# Refining a minibinder against a DUF951 protein

The target was a DUF951 domain-containing protein from Chloroflexota, possibly one domain of a longer chain.

Target sequence: MQPMQFEIGDRLRLRKKHPCGNFDWEVVRLGADIGLRCEKCGRRILLPRSEVERRVKQVLPRLPQAETDPFDEE

The site comprised a loop from Lys16 to Cys20, a strand from Gly42 to Pro48, and nearby residues including Arg29, Glu51 and Arg55. The binder was an 84-residue miniprotein.

Starting sequence: GEIEIDFDNLSPDEIASVRQYDDDDQAWLAMEDKLEEKIKKIKSKEDRKKYIKKFLEFIRKYFPFWSPDYIDMIIKFIEEEYLN

Structure prediction before any mutation:
């Protein structure tokens, strides 16, 4: 089992609904805690990485960036 | 342990666990599983309303700086999810 790799801009559907009624969150901060923004109401929370992993029901498709980075020689 | 969290009789350890989250959304996320489990065990709609009143008093007592907008949102959410 691989640890989840989060990047800013990733979209996560959590298993429980935010009180505003929405399930879907965007990753807006990385670090020891993961910052999430509710895609409906815009509220932000910080959760430990392990709590995010426990709560994620589905990783949603990210917005298309170039499928290869500008430096895809890596 | 086997003791359910009861908002009337929270132990210092249970209160400290909830209070480690200073933000209203984060505190709610920490409590939501336990609140849901407790409400599901309550059969009567009147008893659910009573429990929810106690939950809101708990929030006012231990999280007095939650935004009024967030409190309103939580009340509406709980009414829609658990009182219907």
């Amino acid at each position: 089992m691989q640890p989840m790799q989060f990047e800013i801009g990733d979209r996560l559907r959590l298993r429980k609904k935010h009180p505003c009624g929405n399930f879907d969150w965007e990753v807006v901060r990385l670090g020891a805690d993961i910052g999430l923004r509710c895609e409906k109401c815009g509220r932000r929370i910080l959760l430990p990485r392990s709590e995010v992993e426990r709560r994620v029901k589905q990783v949603l498709p990210r917005l298309p960036q170039a499928e290869t980075d500008p430096f895809d020689e890596e | 342990g086997e003791i359910e969290i009861d908002f009337d009789n929270l132990s210092p350890d249970e209160i400290a666990s909830v209070r480690q989250y200073d933000d209203d959304d984060q505190a709610w996320l920490a409590m939501e599983d336990k609140l849901e489990e407790k409400i599901k065990k309550i059969k009567s709609k009147e008893d659910r309303k009573k429990y929810i009143k106690k939950f809101l008093e708990f929030i006012r007592k231990y999280f007095p700086f939650w935004s009024p907008d967030y409190i309103d949102m939580i009340i509406k959410f709980i009414e829609e999810e658990y009182l219907n």

All structures and changes in binding described here were computed, and none was checked by experiment. Each round modified the best design so far and was compared with it. Substitutions always refer to the binder.

## Round 1: Asp25Glu, Gln26Arg, Ile74Val

Asp25Glu and Gln26Arg changed helix 1, and Ile74Val helix 3. The starting design had no reliable placement on the target, leaving their original contacts unknown.

The variant ranked better and was kept. Glu25 hydrogen-bonded to target His18, formed a salt bridge with Arg43 and lay against Ile45. Arg26 met target Ile45 and Leu47, and Val74 touched Pro19. Glutamate's longer reach may have helped, though no substitution was tested alone.

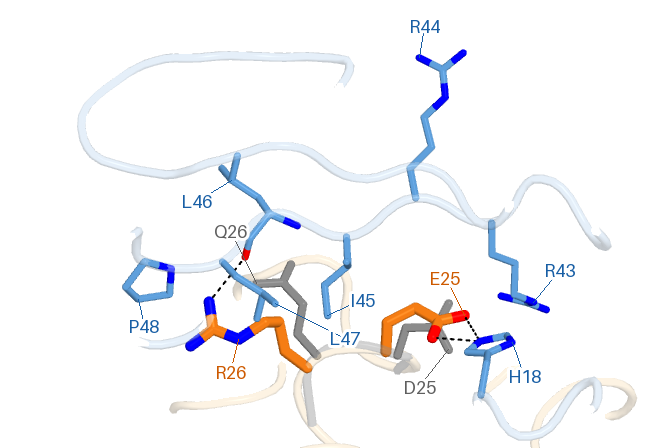
Asp25Glu and Gln26Arg near target His18, Arg43, Ile45 and Leu47, with old side chains gray, new ones orange and target residues blue. Each close-up shows one of several predicted models, with close polar atoms joined by dashes; only those that persist from model to model count as bonds in the text.

## Round 2: Trp28Lys

Trp28Lys replaced a helix 1 ring that rested on target Pro19.

Predicted binding was far weaker, and the variant was dropped. It no longer docked convincingly. Aromatic rings stack well against proline, and a flexible cation was probably a poor replacement beside this basic loop.

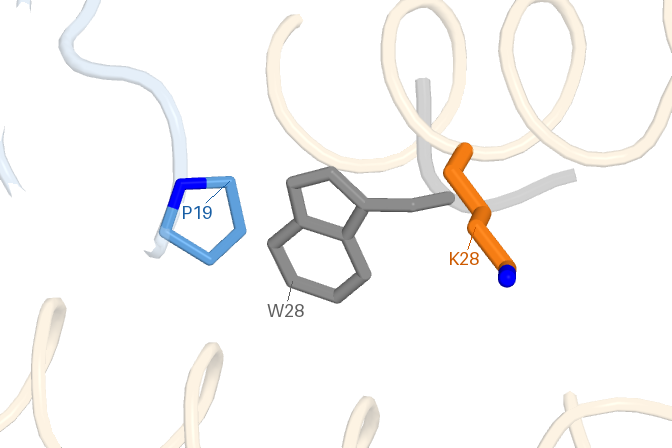
Trp28Lys beside target Pro19.

## Round 3: Glu36Gln

Glu36Gln neutralized a helix 1 residue that formed a salt bridge with target Lys16.

This design scored above its parent and replaced it. Gln36 hydrogen-bonded to Lys16 and packed against it, while binder Met73 gained contact with target His18. A neutral polar partner evidently sufficed here.

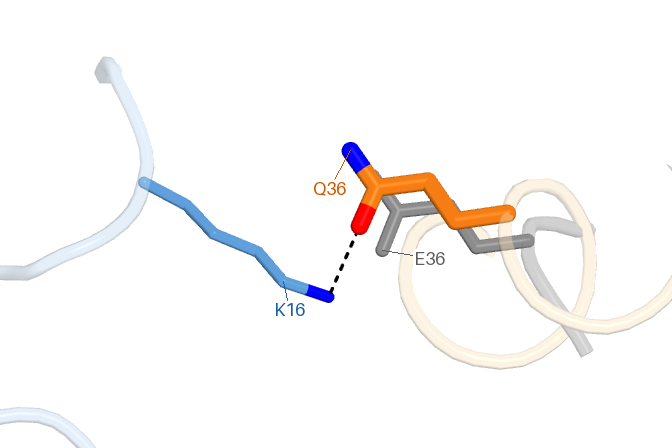
Glu36Gln beside target Lys16.

## Round 4: Arg26Glu, Tyr70Glu, Val74Thr, Phe77Tyr

Arg26Glu reversed a charge that touched target Ile45 and hydrogen-bonded to the Leu46 backbone. In helix 3, Tyr70Glu, Val74Thr and Phe77Tyr altered residues lying against target Arg43, Pro19, and Lys17 and Pro19, respectively.

The set ranked far worse and was discarded. No dependable binding mode remained. Making helix 3 more polar may have spoiled its packing, but the charge reversal could also have been responsible.

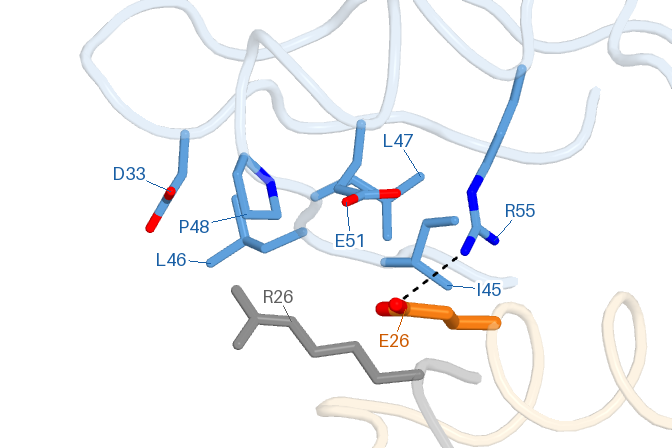
Arg26Glu near target Ile45, Leu46, Leu47 and Glu51.

## Round 5: Tyr21Gln, Tyr70Phe

Tyr21Gln changed a helix 1 residue with no lasting target contact. Tyr70Phe removed the hydroxyl from the ring against target Arg43.

The pair was predicted to improve binding and was retained. Phe70 stayed on Arg43, while Gln21 also met Arg43 and hydrogen-bonded to the Arg44 backbone. Binder Phe7, Val18 and Asp22 gained contacts with target Arg29, Arg44 and Leu46, respectively, although Met73 left His18. Glutamine's amide plausibly helped secure the strand.

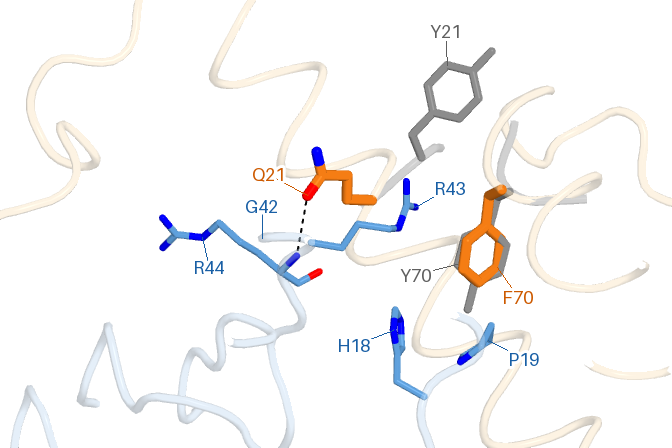
Tyr70Phe and Tyr21Gln near target Arg43 and Arg44.

## Round 6: Ile5Val, Glu25Ala

Ile5Val shortened a residue in the N-terminal loop that had no consistent target partner. Glu25Ala truncated the side chain engaging target His18, Arg43 and Ile45.

The variant scored far below the best design so far and was rejected. Its position on the target became uncertain. Glu25Ala was the likelier cause, since alanine can supply neither the hydrogen bond nor the salt bridge.

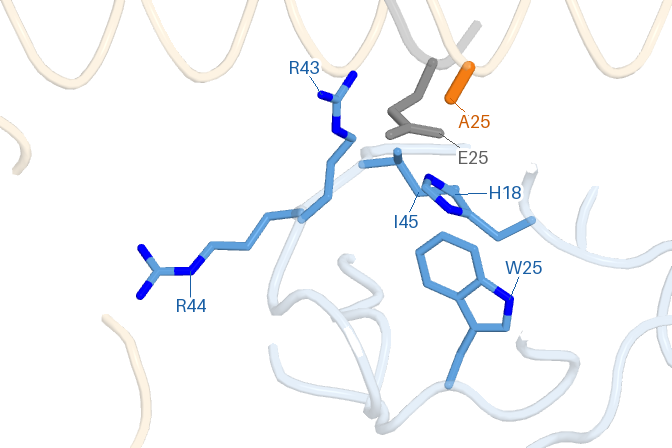
Glu25Ala near target His18, Arg43 and Ile45.

## Round 7: Asp6Glu, Asp22Tyr, Ile71Leu

Asp6Glu, in the N-terminal loop, and Ile71Leu, in helix 3, changed residues without stable target contacts. Asp22Tyr replaced a helix 1 residue that touched target Leu46 and hydrogen-bonded to its backbone.

Predicted binding was stronger, so all three stayed. Glu6 formed a salt bridge with target Arg29, which binder Phe7 no longer touched. Tyr22 spread across target Arg44, Ile45 and Leu46, while Leu71 found no partner. Both charge pairing and broader coverage of the strand could have contributed.

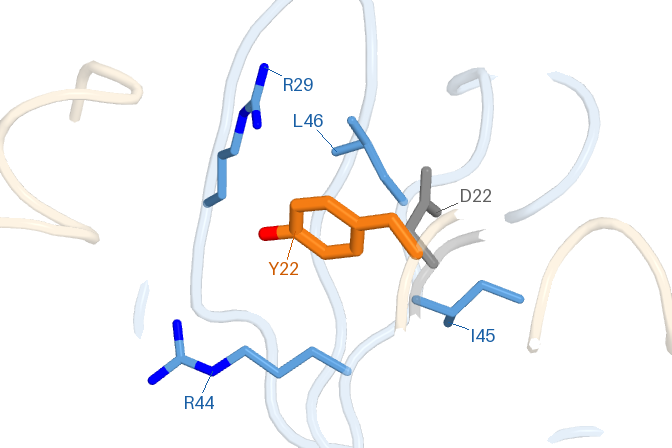
Asp22Tyr near target Arg44, Ile45 and Leu46.

## Round 8: Gly1Phe, Asp33Trp, Met73Phe

Gly1Phe altered the free N-terminus. Asp33Trp removed helix 1 salt bridges to target Lys16, Arg54 and Arg55, and Met73Phe changed a helix 3 residue nestled against target Pro19 and Cys20.

These were predicted to impair binding severely and were abandoned. The complex lost its defined arrangement. Bulky rings at 33 or 73 may have crowded the interface.

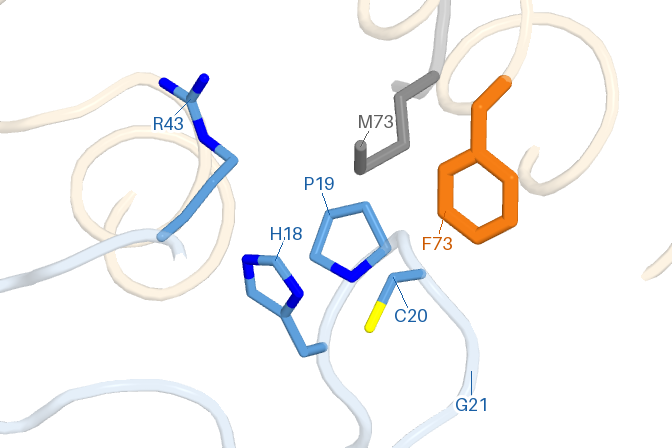
Met73Phe, overlaid on the earlier design's pose, near target His18, Pro19 and Cys20.

## Round 9: Ala27Leu

Ala27Leu enlarged a helix 1 residue that made no regular contact with the target.

It ranked worse and was not kept. Leu27 also missed the target, and the only gain was binder Glu25 packing against target Arg43. The contacts did not explain the decline.

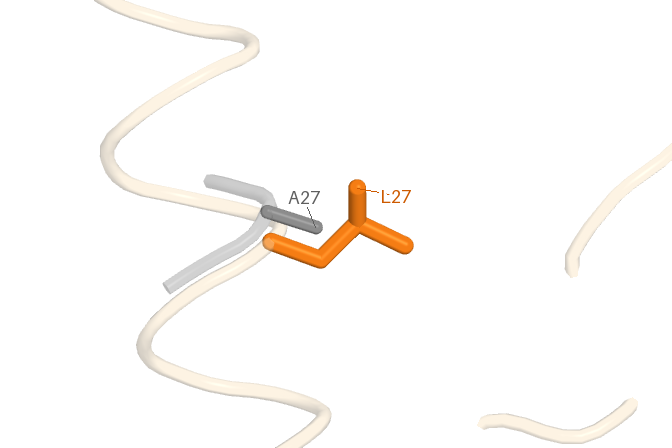
Ala27Leu, with no target residue close enough to show.

## Round 10: Asp24Glu, Arg26His, Ser67Lys, Phe77Leu

Asp24Glu lengthened a helix 1 acid paired with target Arg43, and Arg26His changed the residue bonded to the Leu46 backbone. Ser67Lys replaced a loop residue grazing Arg43, while Phe77Leu removed a ring from target Lys17, His18 and Pro19.

The combination scored far below its parent and was set aside. Glu24 and His26 preserved the polar bonds, and His26 touched target Ile45, but Leu77 lost His18 and Lys67 had no partner. Such modest changes hardly explained the drop, although losing arginine at 26 or placing lysine near Arg43 might have mattered.

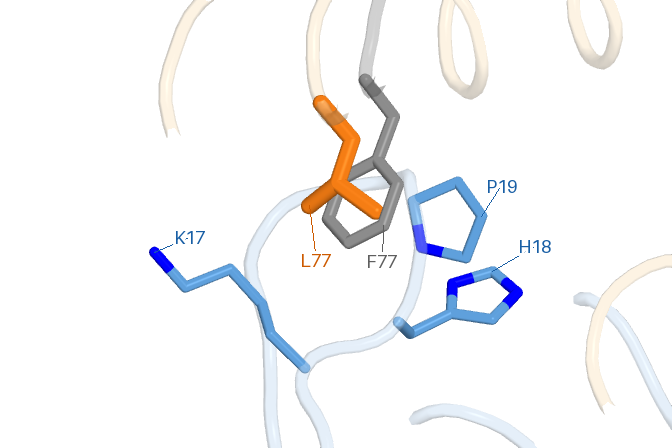
Phe77Leu near target Lys17, His18 and Pro19.

## Round 11: Glu2Pro, Asp8Lys, Asp24Glu

Glu2Pro and Asp8Lys changed N-terminal loop residues that did not engage the target. Asp24Glu again extended the acid paired with target Arg43.

The result ranked better and was carried forward. Glu24 maintained the salt bridge, while Pro2 and Lys8 stayed free. Binder Ile5 now touched target Ile8, and Arg26 reached Pro48, suggesting an indirect benefit. Asp24Glu was therefore unlikely to have caused the previous round's drop.

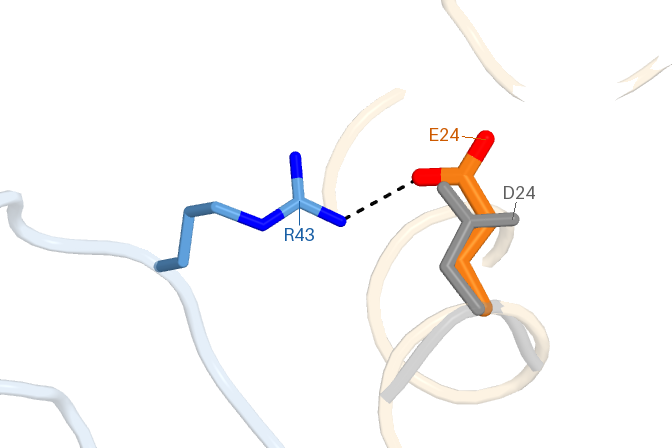
Asp24Glu beside target Arg43.

## Round 12: Val18Glu, Glu25Tyr, Met73Phe

Val18Glu changed a helix 1 residue against target Arg44. Glu25Tyr replaced the partner of target His18, Arg43 and Ile45, and Met73Phe enlarged the residue on Pro19 and Cys20.

Predicted binding was much weaker, and none was retained. The binder shifted: Glu18 paired with target Arg44, Tyr25 hydrogen-bonded to Arg55, and Phe73 extended to Cys41 and Arg43. However, position 25 lost its bonds to His18 and Arg43, and binder Ile5 and Glu6 left target Ile8 and Arg29. The new contacts apparently could not compensate.

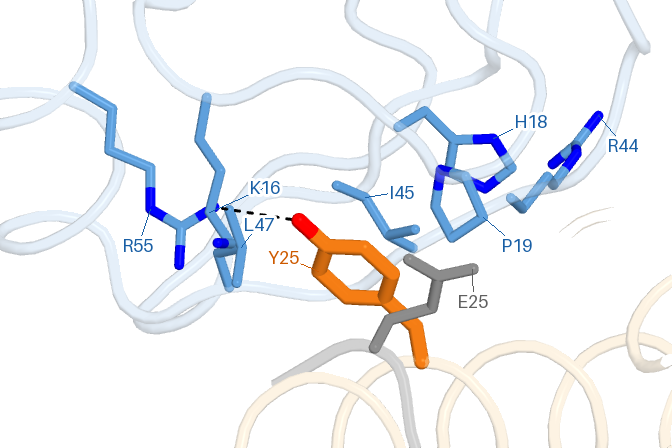
Glu25Tyr near target His18, Pro19, Ile45 and Arg55.

## Round 13: Glu4Lys, Ile5Leu, Phe77Leu

Glu4Lys reversed an unengaged loop charge, and Ile5Leu reshaped the residue touching target Ile8. Phe77Leu again replaced the ring on target Lys17, His18 and Pro19.

The variant ranked about the same and was not adopted. Lys4 paired with the target's terminal Glu74, and binder Phe70 gained Pro19, but Leu5 lost Ile8 and Arg26 lost Pro48. Leu77 still covered Lys17 and Pro19, so an aromatic ring there seemed dispensable.

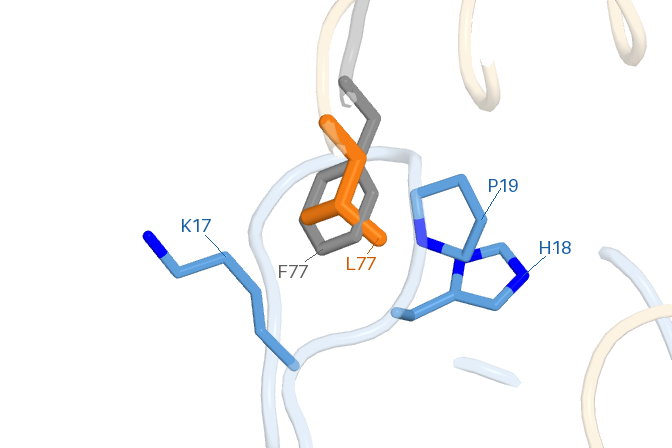
Phe77Leu beside target Lys17, His18 and Pro19.

## Round 14: Ile5His, Gln21Arg, Phe77Arg

Ile5His changed the contact with target Ile8, and Gln21Arg replaced the amide at Arg43 and the Arg44 backbone. Phe77Arg altered the residue covering target Lys17, His18 and Pro19.

This design ranked far worse and was discarded. It could not be placed reliably. The added arginines probably faced repulsion from the target's basic side chains.

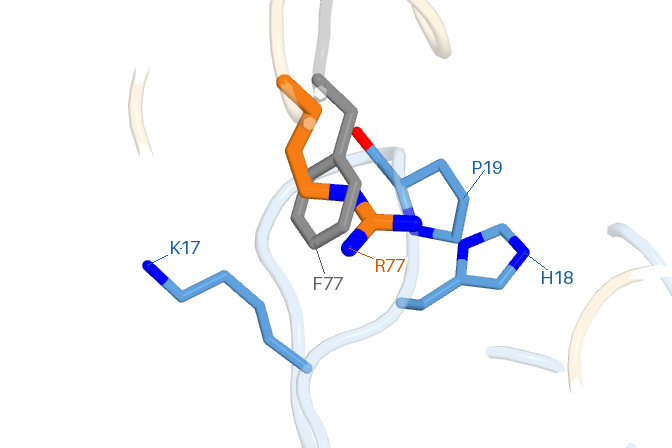
Phe77Arg, overlaid on the earlier design's pose, near target Lys17, His18 and Pro19.

## Round 15: Ile5Val, Tyr22Trp, Arg26Leu, Glu81Lys

Ile5Val trimmed the residue on target Ile8, Tyr22Trp enlarged the ring along Arg44 to Leu46, and Arg26Leu replaced the residue on Pro48. In helix 3, Glu81Lys reversed a charge paired with target Lys17.

The set was predicted to impair binding greatly and was rejected. Trp22 kept its neighbors, but Val5 and Lys81 disengaged, and Leu26 only brushed target Ile45 and Leu47. Binder Glu6 also lost target Arg29 and Arg44. The missing salt bridges and the loss of Arg26 were plausible causes.

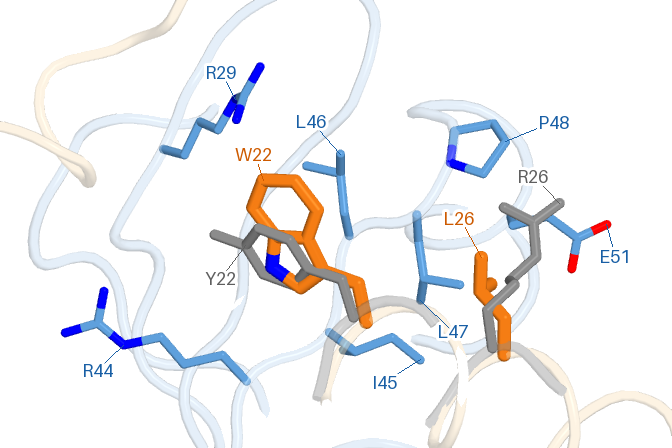
Tyr22Trp and Arg26Leu along target Arg44 to Pro48.

## Round 16: Leu29Arg, Asp33Gly, Phe70Met

Leu29Arg changed a helix 1 residue against target Ile45, Leu47 and Arg55. Asp33Gly removed salt bridges to target Lys16 and Arg55, and Phe70Met replaced the ring on Arg43.

Predicted binding was essentially unchanged, so the parent stayed. Arg29 of the binder touched target Leu47 and bonded to the Leu46 backbone, Met70 remained on Arg43, and Gly33 made no contact. Binder Glu32 and Glu6 gained salt bridges to target Lys16 and Arg44, perhaps offsetting losses that included contacts with Ile8 and Pro48.

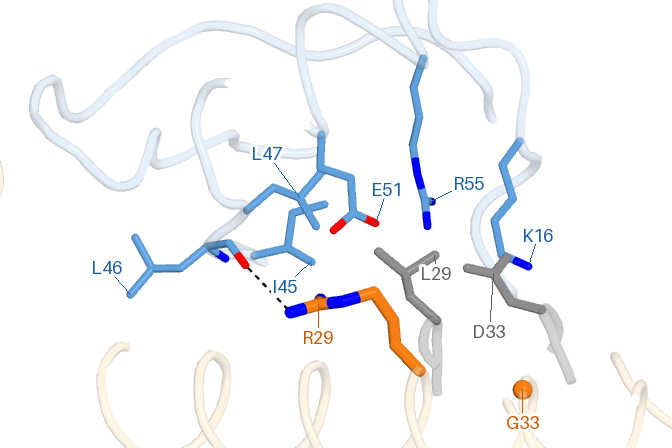
Leu29Arg and Asp33Gly near target Lys16, Leu46, Leu47 and Arg55.

## Round 17: Asp23Arg, Glu32Ser, Gln36Asp, Tyr62Asn

Asp23Arg in helix 1 and Tyr62Asn in helix 2 changed residues lacking target partners. Glu32Ser shortened a helix 1 residue skimming target Lys16 and Lys17, and Gln36Asp replaced the amide bonded to Lys16.

The variant scored above the best design so far and was kept. Ser32 hydrogen-bonded to Lys16 through both side chain and backbone, and Asp36 formed a salt bridge with it. Arg23 and Asn62 remained unengaged. Short polar groups may have fitted this lysine better, consistent with the earlier gain on replacing the longer Glu36.

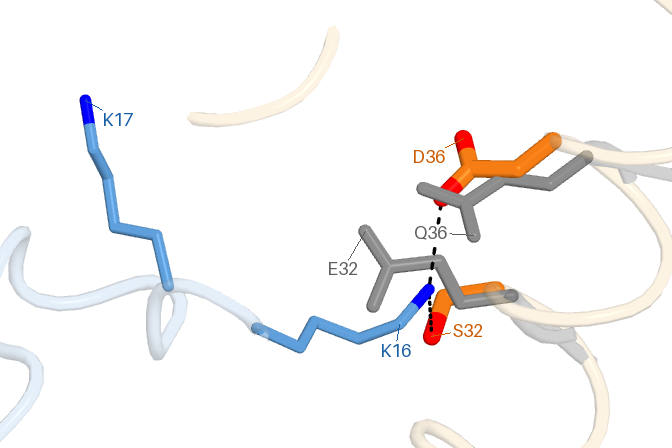
Glu32Ser and Gln36Asp near target Lys16 and Lys17.

## The resulting design

The round 17 design was the best overall, ranking far better than the start, with a confidently predicted interface. It combined the substitutions from rounds 1, 3, 5, 7, 11 and 17.

Final sequence: GPIEIEFKNLSPDEIASVRQQYREERAWLAMSDKLDEKIKKIKSKEDRKKYIKKFLEFIRKNFPFWSPDFLDMVIKFIEEEYLN

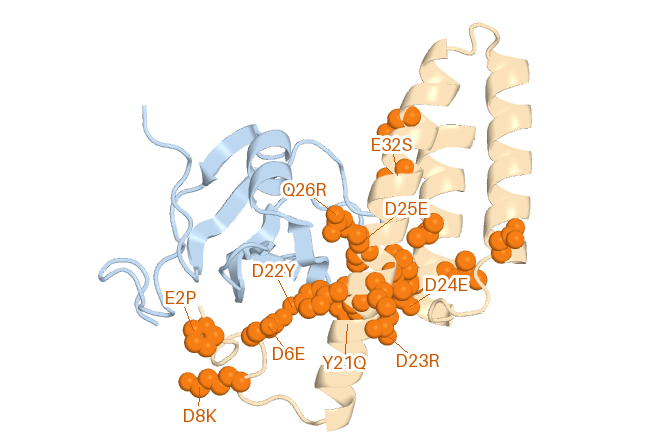
The final complex, with the target pale blue, the binder pale orange and side chains differing from the start as orange spheres.

## What the target wanted from a binder

The predictions favored polar partners for the target's basic residues: binder Glu25 at His18 and Arg43, Glu24 at Arg43, Glu6 at Arg29, Glu81 at Lys17, and Ser32 and Asp36 at Lys16. Along the target strand, they favored Gln21 and Arg26 for backbone hydrogen bonds and Tyr22 for packing, with Arg26 also pairing with target Glu51.

Around target Pro19, they favored a hydrophobic cluster of Trp28, Met73, Val74 and Phe77. Leucine at 77 was tolerated, as was the joint replacement of Leu29, Asp33 and Phe70.

The models disfavored lysine at 28 and leucine at 27, each tested alone. Every variant that replaced Glu25 or Arg26, put phenylalanine at 73, or introduced positive charge at 21, 67, 77 or 81 also ranked far worse, although accompanying substitutions left those warnings less certain.